# Shaping a minibinder against a RelE/ParE family toxin

Target, a type II toxin-antitoxin system RelE/ParE family toxin from Planctomycetota: MSLRLVILPRAELDVAAIFNYIHERNAKGALDWLTAFEVASTKTVNFPESYSLAPEDLSLNRQVRQFFFRTRKGHMYRGLFVVVGDELRVLRVRGKGQPPLAEDELDDSE

Starting minibinder: MRRRNFNSFQGLYIRILVDIARRQRKKGKPPSREELKEYVKSFSPEDEEEVEAIVDEAIRELEEEQQ

This is the structural model for those sequences.
Amino acid sequence: MSLRLVILPRAELDVAAIFNYIHERNAKGALDWLTAFEVASTKTVNFPESYSLAPEDLSLNRQVRQFFFRTRKGHMYRGLFVVVGDELRVLRVRGKGQPPLAEDELDDSE
Amino acid sequence: MRRRNFNSFQGLYIRILVDIARRQRKKGKPPSREELKEYVKSFSPEDEEEVEAIVDEAIRELEEEQQ
């Protein structure tokens, strides 16, 4: 019984924006970063409940969880996700340490 | 094993490609189809059919922006 990984449109925009920021400065670094994101997000489907609840979930109580990833010399990033039915939906991707997102920034329907 | 229709990251690759193309267009250097294919191959060396599908969708989106 496996979950299907779904990168939601807002998360796709987040990842693409970060990728392009890095790529303009360091094309190889952007590729390594994208690989790190892909590996980390893919791993979440194995044991999603082993990932900690995101700080955002304290006020939402929707079981929003997070995973972390980075390249060897890069900053830490986190992806926010929920499990809905047979899907693991990545909602957003942010740099670690940014303020918690508001509820309207965590739409899981798309 | 790859999915027959779409993998989880195809939409992301389309988004990245469109953003690269927008950046180049702003610099007066809109990329050719062949350049777009080379960018896609740098993310994920997928088969030619998958590369073509990603490029087709990116081009459709970029052309709709011109309307």

The site ran from a target strand (L5 to I7) across a helical surface, with hydrophobic V15, A16, F19, L34 and F37 bordered by polar E12, N20, H23, E24 and E38. The binder met it with its first helix, from S8 to R23, and with F43 of its second. All structures and binding effects here were inferred by computation rather than observed.

Each mutant was built on, and compared with, the best design so far, called the incumbent. Mutations always refer to the binder.

## Along the first helix

L12N+I20T+R23T was predicted to bind far more weakly than the starting design, and no reliable pose emerged. Binder L12 had rested on target V15 and F37, while binder R23 had hydrogen-bonded to target N20 and H23. A polar side chain on the hydrophobic patch and a short one at the rim could both have contributed.

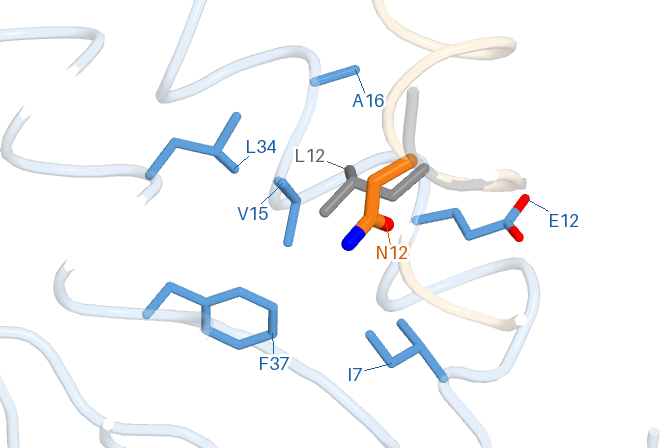
L12N near target E12, V15 and F37, with the old side chain gray, the new one orange and target residues blue. Throughout, dashed lines are the polar contacts of just the one model drawn; the text follows the consensus of the predictions, so the two can differ.

With F9Y+Q10E+I16L+D19N, predicted binding was reduced. The new tyrosine hydrogen-bonded to target S41, T42 and the E38 backbone, but lost the phenylalanine's contact with target F37. Binder L16 kept the isoleucine's partners, while E10 and N19 offered little contact. Added hydrogen bonds need not pay, since polar groups must give up water to form them.

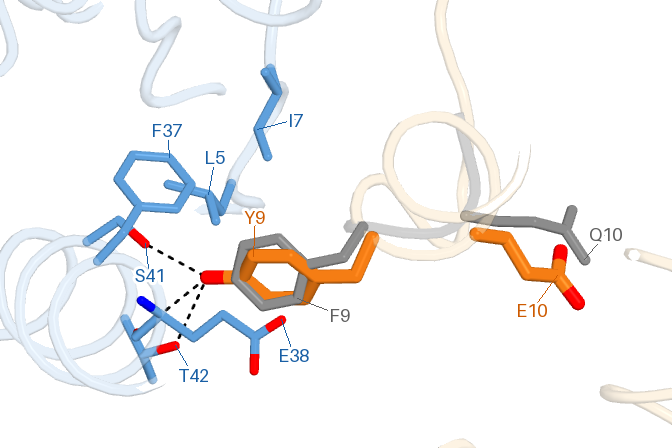
F9Y and Q10E with target L5, I7, F37, E38, S41 and T42.

G11R+Y13K+Y39I+E50R was predicted to bind worse. Binder R11 and K13 formed salt bridges with target E12 and E38, but the tyrosine's packing against E38 was gone, and binder F9 left target F37. Positions 39 and 50 made no lasting contact. Exposed charge pairs may have been poor compensation for lost packing.

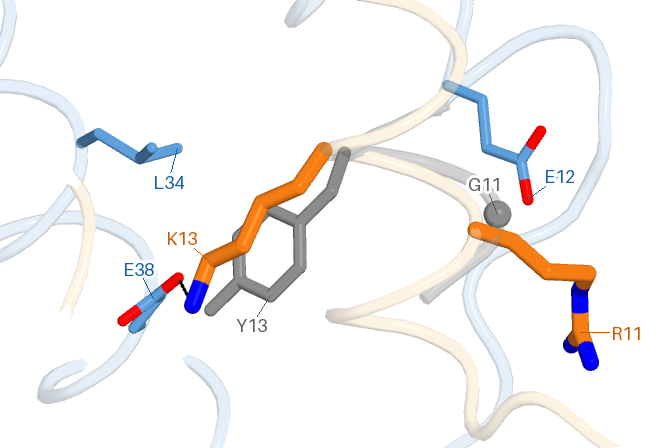
Y13K and G11R with target E12, L34 and E38.

## The strand edge and the hydrophobic patch

For S8F+L12H+I16V, predicted binding was sharply reduced, and the binder could not be placed with confidence. Binder S8 had hydrogen-bonded to the backbone of target L5, which a phenylalanine side chain cannot do. The other mutations put a polar ring and a smaller side chain on the hydrophobic patch, so there were several plausible causes.

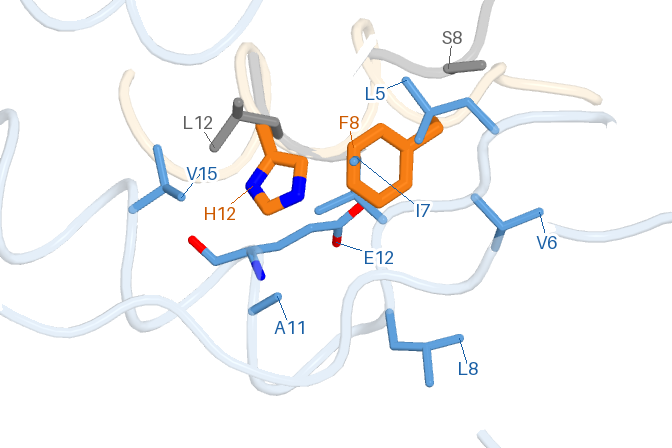
L12H and S8F overlaid on the incumbent's pose, near target L5, I7, E12 and V15.

Y13F+R15K+R23P was predicted to bind more weakly. Binder F13 packed against target L34 and E38 but lacked the hydroxyl that had bonded to E38. Binder K15 only grazed the surface, and P23 gave up the arginine's contacts with target N20, H23 and E24. Proline may also have strained the helix.

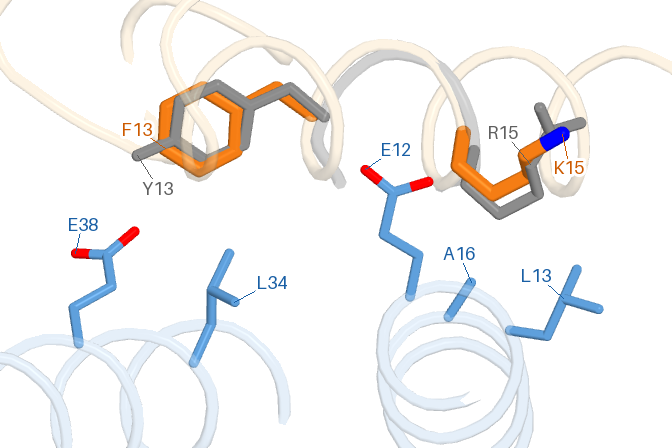
R15K and Y13F with target E12, L13, A16, L34 and E38.

F9Y+L12M+I16Q+I20V left predicted binding greatly reduced, with no dependable model of the complex. It altered binder F9, L12 and I16 together, the side chains that had covered target I7, V15, F19, L34 and F37. Glutamine seemed a poor match for that nonpolar surface, although its effect was not isolated.

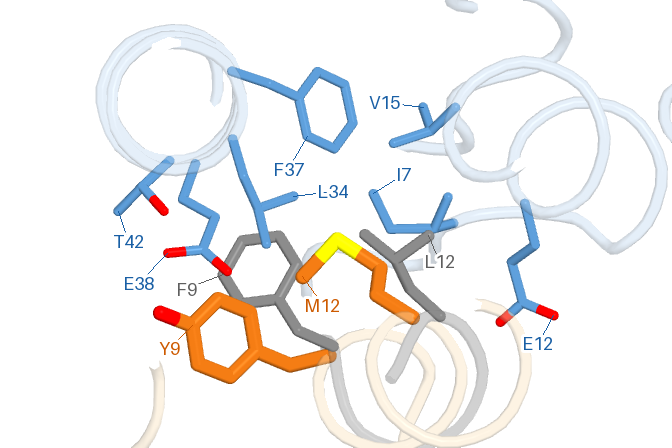
F9Y and L12M overlaid on the incumbent's pose, near target I7, V15, F37 and E38.

F9M+Y13R+R23L was predicted to bind much worse. Methionine kept target I7 and E38 but not L5 or F37. Binder R13 formed a salt bridge with target E38, while L23 only brushed target N20 and had no side-chain group for hydrogen bonding. Both ends of the contact helix had changed, so the loss could not be assigned to either.

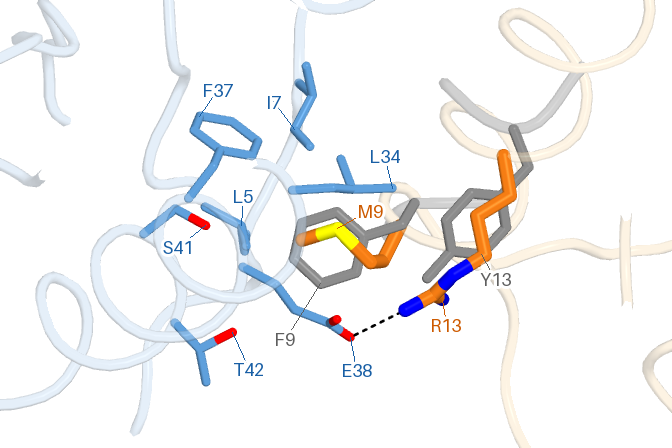
F9M and Y13R with target L5, I7, F37 and E38.

## The middle of the helix and the polar rim

G11Y+Y13R+D19H+F43L was predicted to bind far more weakly. Binder Y11 gained packing against target E12, and H19 against target A16, A17 and N20. However, binder R13 scarcely reached target E38, L43 lost target L34, and F9 lost target F37. The gains at the periphery apparently did not offset thinner hydrophobic coverage.

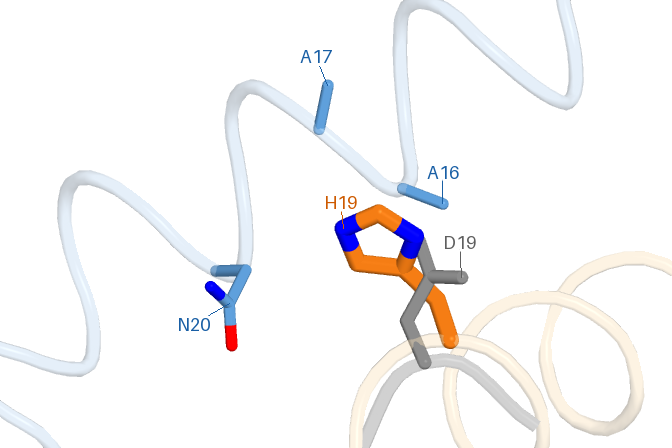
D19H with target A16, A17 and N20.

Predicted binding was also much reduced for Y13M+I16V+D19M+R23M, which yielded no trustworthy pose. Methionine could not reproduce the hydrogen bonds from binder Y13 to target E38, or from binder R23 to target N20 and H23. Valine also shortened the side chain facing target F19 and L34.

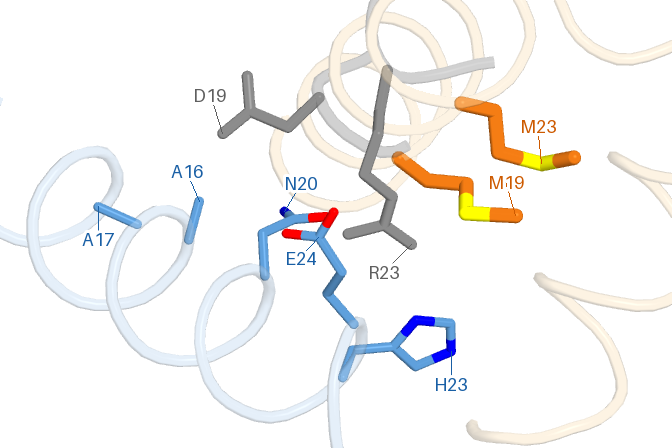
R23M and D19M overlaid on the incumbent's pose, near target A16, N20, H23 and E24.

S8M+L12Y+R23S was predicted to bind far worse, and the binder shifted. Binder M8 took up target E12, V15 and F37, formerly the partners of binder L12, while Y12 reached toward target F19 and L34. Binder S23 made no lasting contact. The larger side chains may have pushed the helix out of its original register.

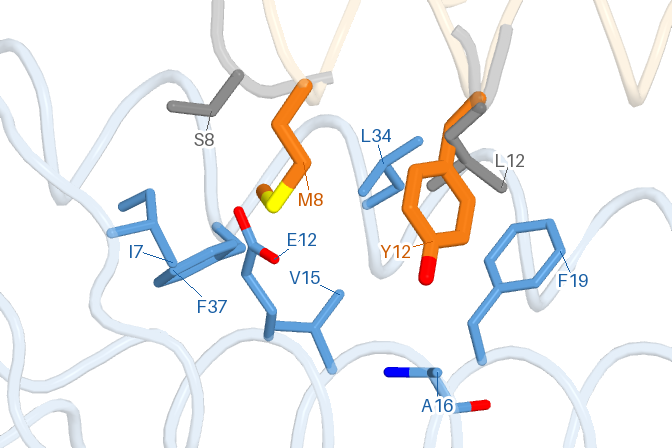
L12Y and S8M near target I7, V15, F19, L34 and F37, with the old binder overlaid on the new pose.

With F9H+I16M+I20L, predicted binding was greatly reduced. Histidine kept none of the phenylalanine's steady contacts, binder M16 held target A16 and F19 but lost L34, and L20 only skimmed target N20. Binder L12 also left target F37, suggesting a general loosening across the hydrophobic patch.

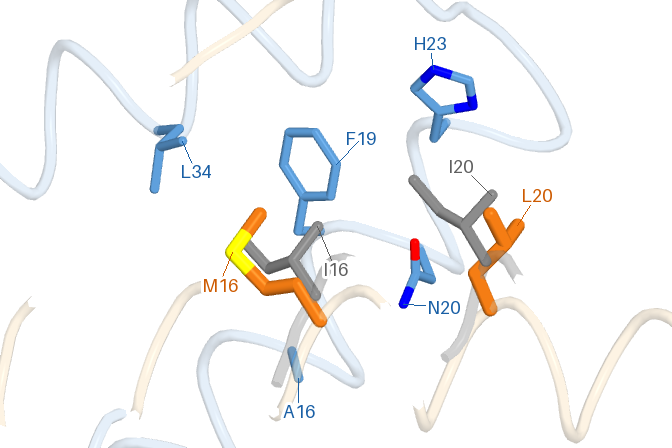
I16M and I20L with target A16, F19, N20, H23 and L34.

F9K+I20T+R23K+F43W was predicted to bind much more weakly. Binder T20 gained a hydrogen bond to target N20, and W43 added target L31 to F19 and L34. But binder K9 abandoned the hydrophobic contacts of the phenylalanine, and K23 packed against target N20 without the arginine's hydrogen bonds. Keeping the positive charge had not preserved that network.

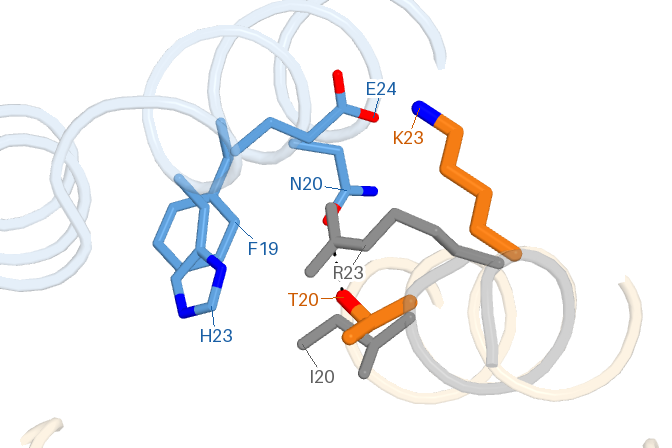
R23K and I20T with target F19, N20, H23 and E24.

## The surface around target F19 and L34

R3K+L12K+I16V was predicted to bind far worse, and its placement was uncertain. Binder R3 had no steady target contact, so the other mutations were likelier causes. Although target E12 lay nearby, lysine at binder position 12 would have brought a charge to target V15 and F37, while valine trimmed the neighboring packing.

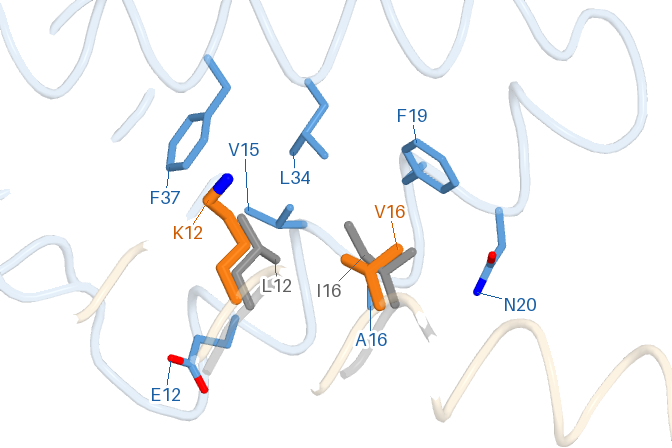
L12K and I16V with target E12, V15, A16, F19, L34 and F37.

R15Y+I16K+F43R sharply reduced predicted binding and gave no credible pose. Binder I16 and F43 had both packed against target F19 and L34. Putting a positive charge at each probably made that surface costly to bury, and the part played by the tyrosine remained unknown.

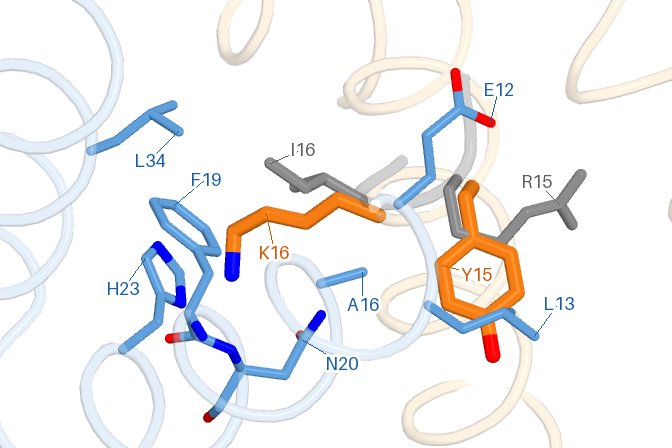
I16K and R15Y overlaid on the incumbent's pose, near target L13, A16, F19 and L34.

Y13K+K27Q+Y39K+F43D was predicted to bind much more weakly. Binder K13 paired with target E38 and packed against L34, but Q27 made no steady contact and K39 only glancing ones. Binder D43 lost the ring's hold on target F19 and L34, a plausible source of the decline, since a short, charged side chain covers nonpolar surface poorly.

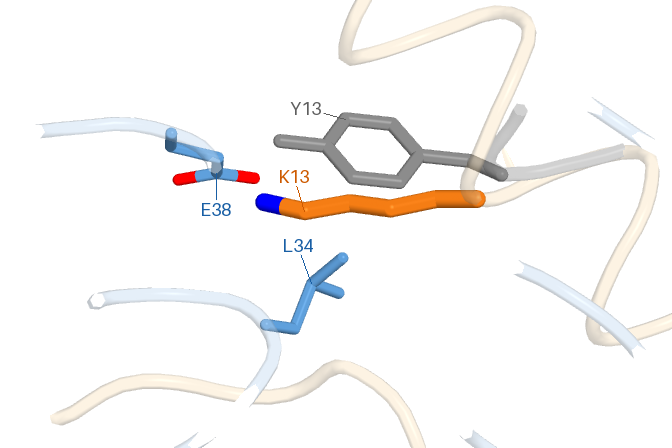
Y13K with target L34 and E38.

## Around target I7 and E12

F9M+I16L+Y39V was predicted to bind more tightly and became the incumbent. Binder M9 packed against target I7 and E38, giving up L5 and F37. Binder L16 retained target A16, F19 and L34, and V39 made no steady contact. Binder S8 moved its hydrogen bond from the backbone of target L5 to that of I7.

These contacts did not explain the gain. F9M, I16L and the new S8 bond had each appeared in mutants predicted to bind worse, so only the combination could be credited.

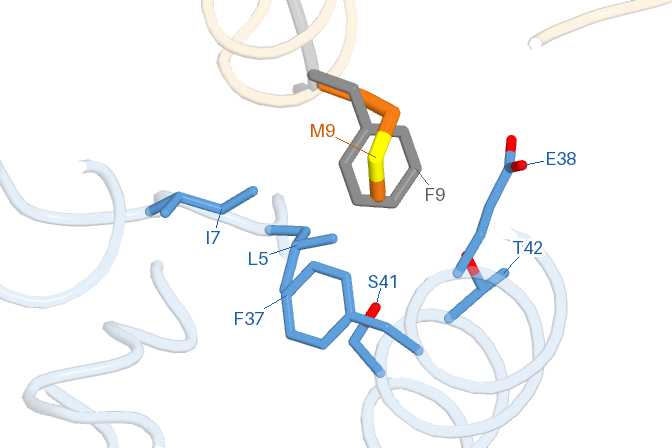
F9M with target L5, I7, F37 and E38.

With R2S+R15H+L17A+E61R added, predicted binding was improved again, and these mutations were carried forward too. In the previous incumbent, binder R15 had formed a salt bridge with target E12. Histidine replaced it with a hydrogen bond and kept the packing against target E12 and A16. Positions 2, 17 and 61 had no steady target contact before or after. The compact ring may have suited the site, but indirect effects of the other mutations could not be excluded.

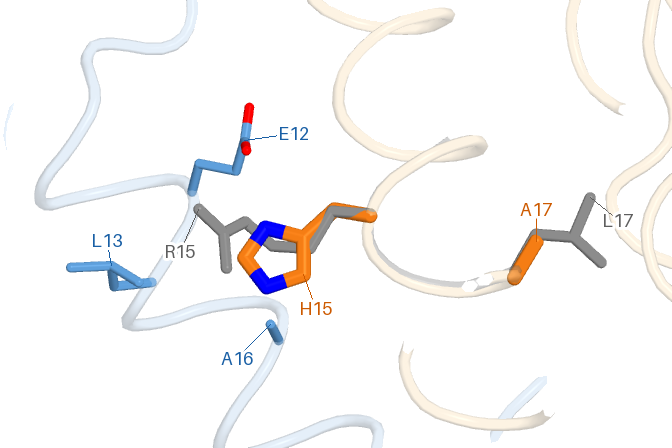
R15H and L17A with target E12, L13 and A16.

S8L+M9Y+H15K was predicted to bind far worse than this incumbent, and adopted a different pose. Binder L8 lost the hydrogen bond to the target I7 backbone and packed against I7, E12 and V15. Binder Y9 moved to target L34, F37 and E38, while K15 left target E12 and merely grazed N20. As with S8M, a larger residue at the strand edge accompanied a displaced binder.

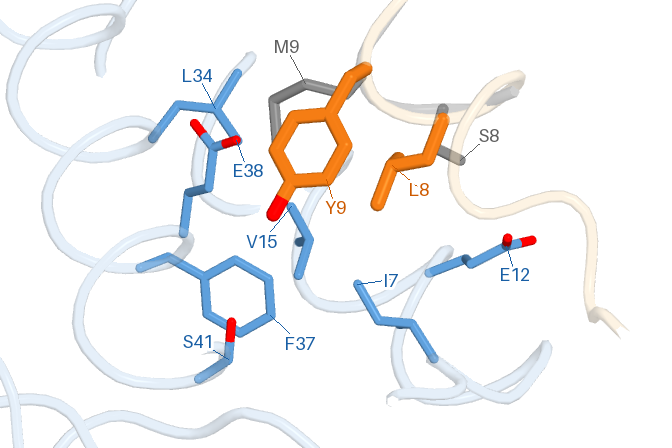
M9Y and S8L near target I7, E12, V15, F37 and E38, with the old binder overlaid on the new pose.

## What the target asks of a binder

The best design overall carried R2S+F9M+R15H+I16L+L17A+Y39V+E61R. It was predicted to bind better than the start, with a confidently modelled interface.

Final sequence: MSRRNFNSMQGLYIHLAVDIARRQRKKGKPPSREELKEVVKSFSPEDEEEVEAIVDEAIRRLEEEQQ

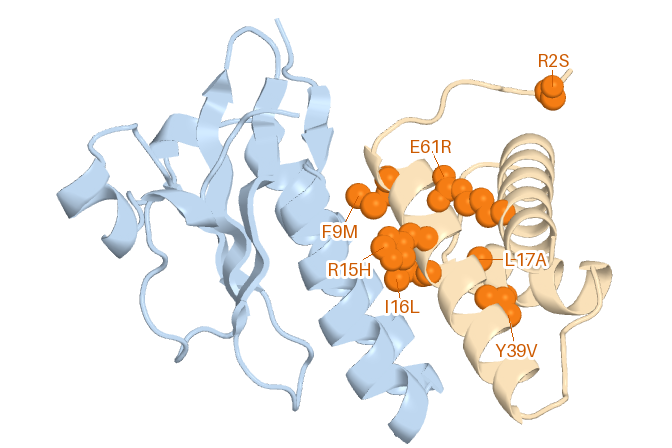
The final complex, with the target pale blue, the binder pale orange and side chains that differ from the start as orange spheres.

Because every mutant combined several mutations, the preferences at single positions remained inferences. The predictions favored a hydrophobic center: binder M9 against target I7, L12 against target V15 and F37, L16 against target A16, F19 and L34, and F43 against target F19, L31 and L34. Binder I20 extended it to target F19 and H23.

Around that center, they favored specific hydrogen bonds: a small S8 to the target strand, Y13 to target E38, H15 to target E12, and R23 to target N20 and H23, with binder D19 also bonding to N20. Every mutant that replaced binder S8, L12, Y13, R23 or F43 was predicted to bind worse.

The predictions argued against polar or charged side chains at binder positions 9, 12, 16 and 43, against bulk at position 8, and against trading established packing for extra salt bridges at the edge.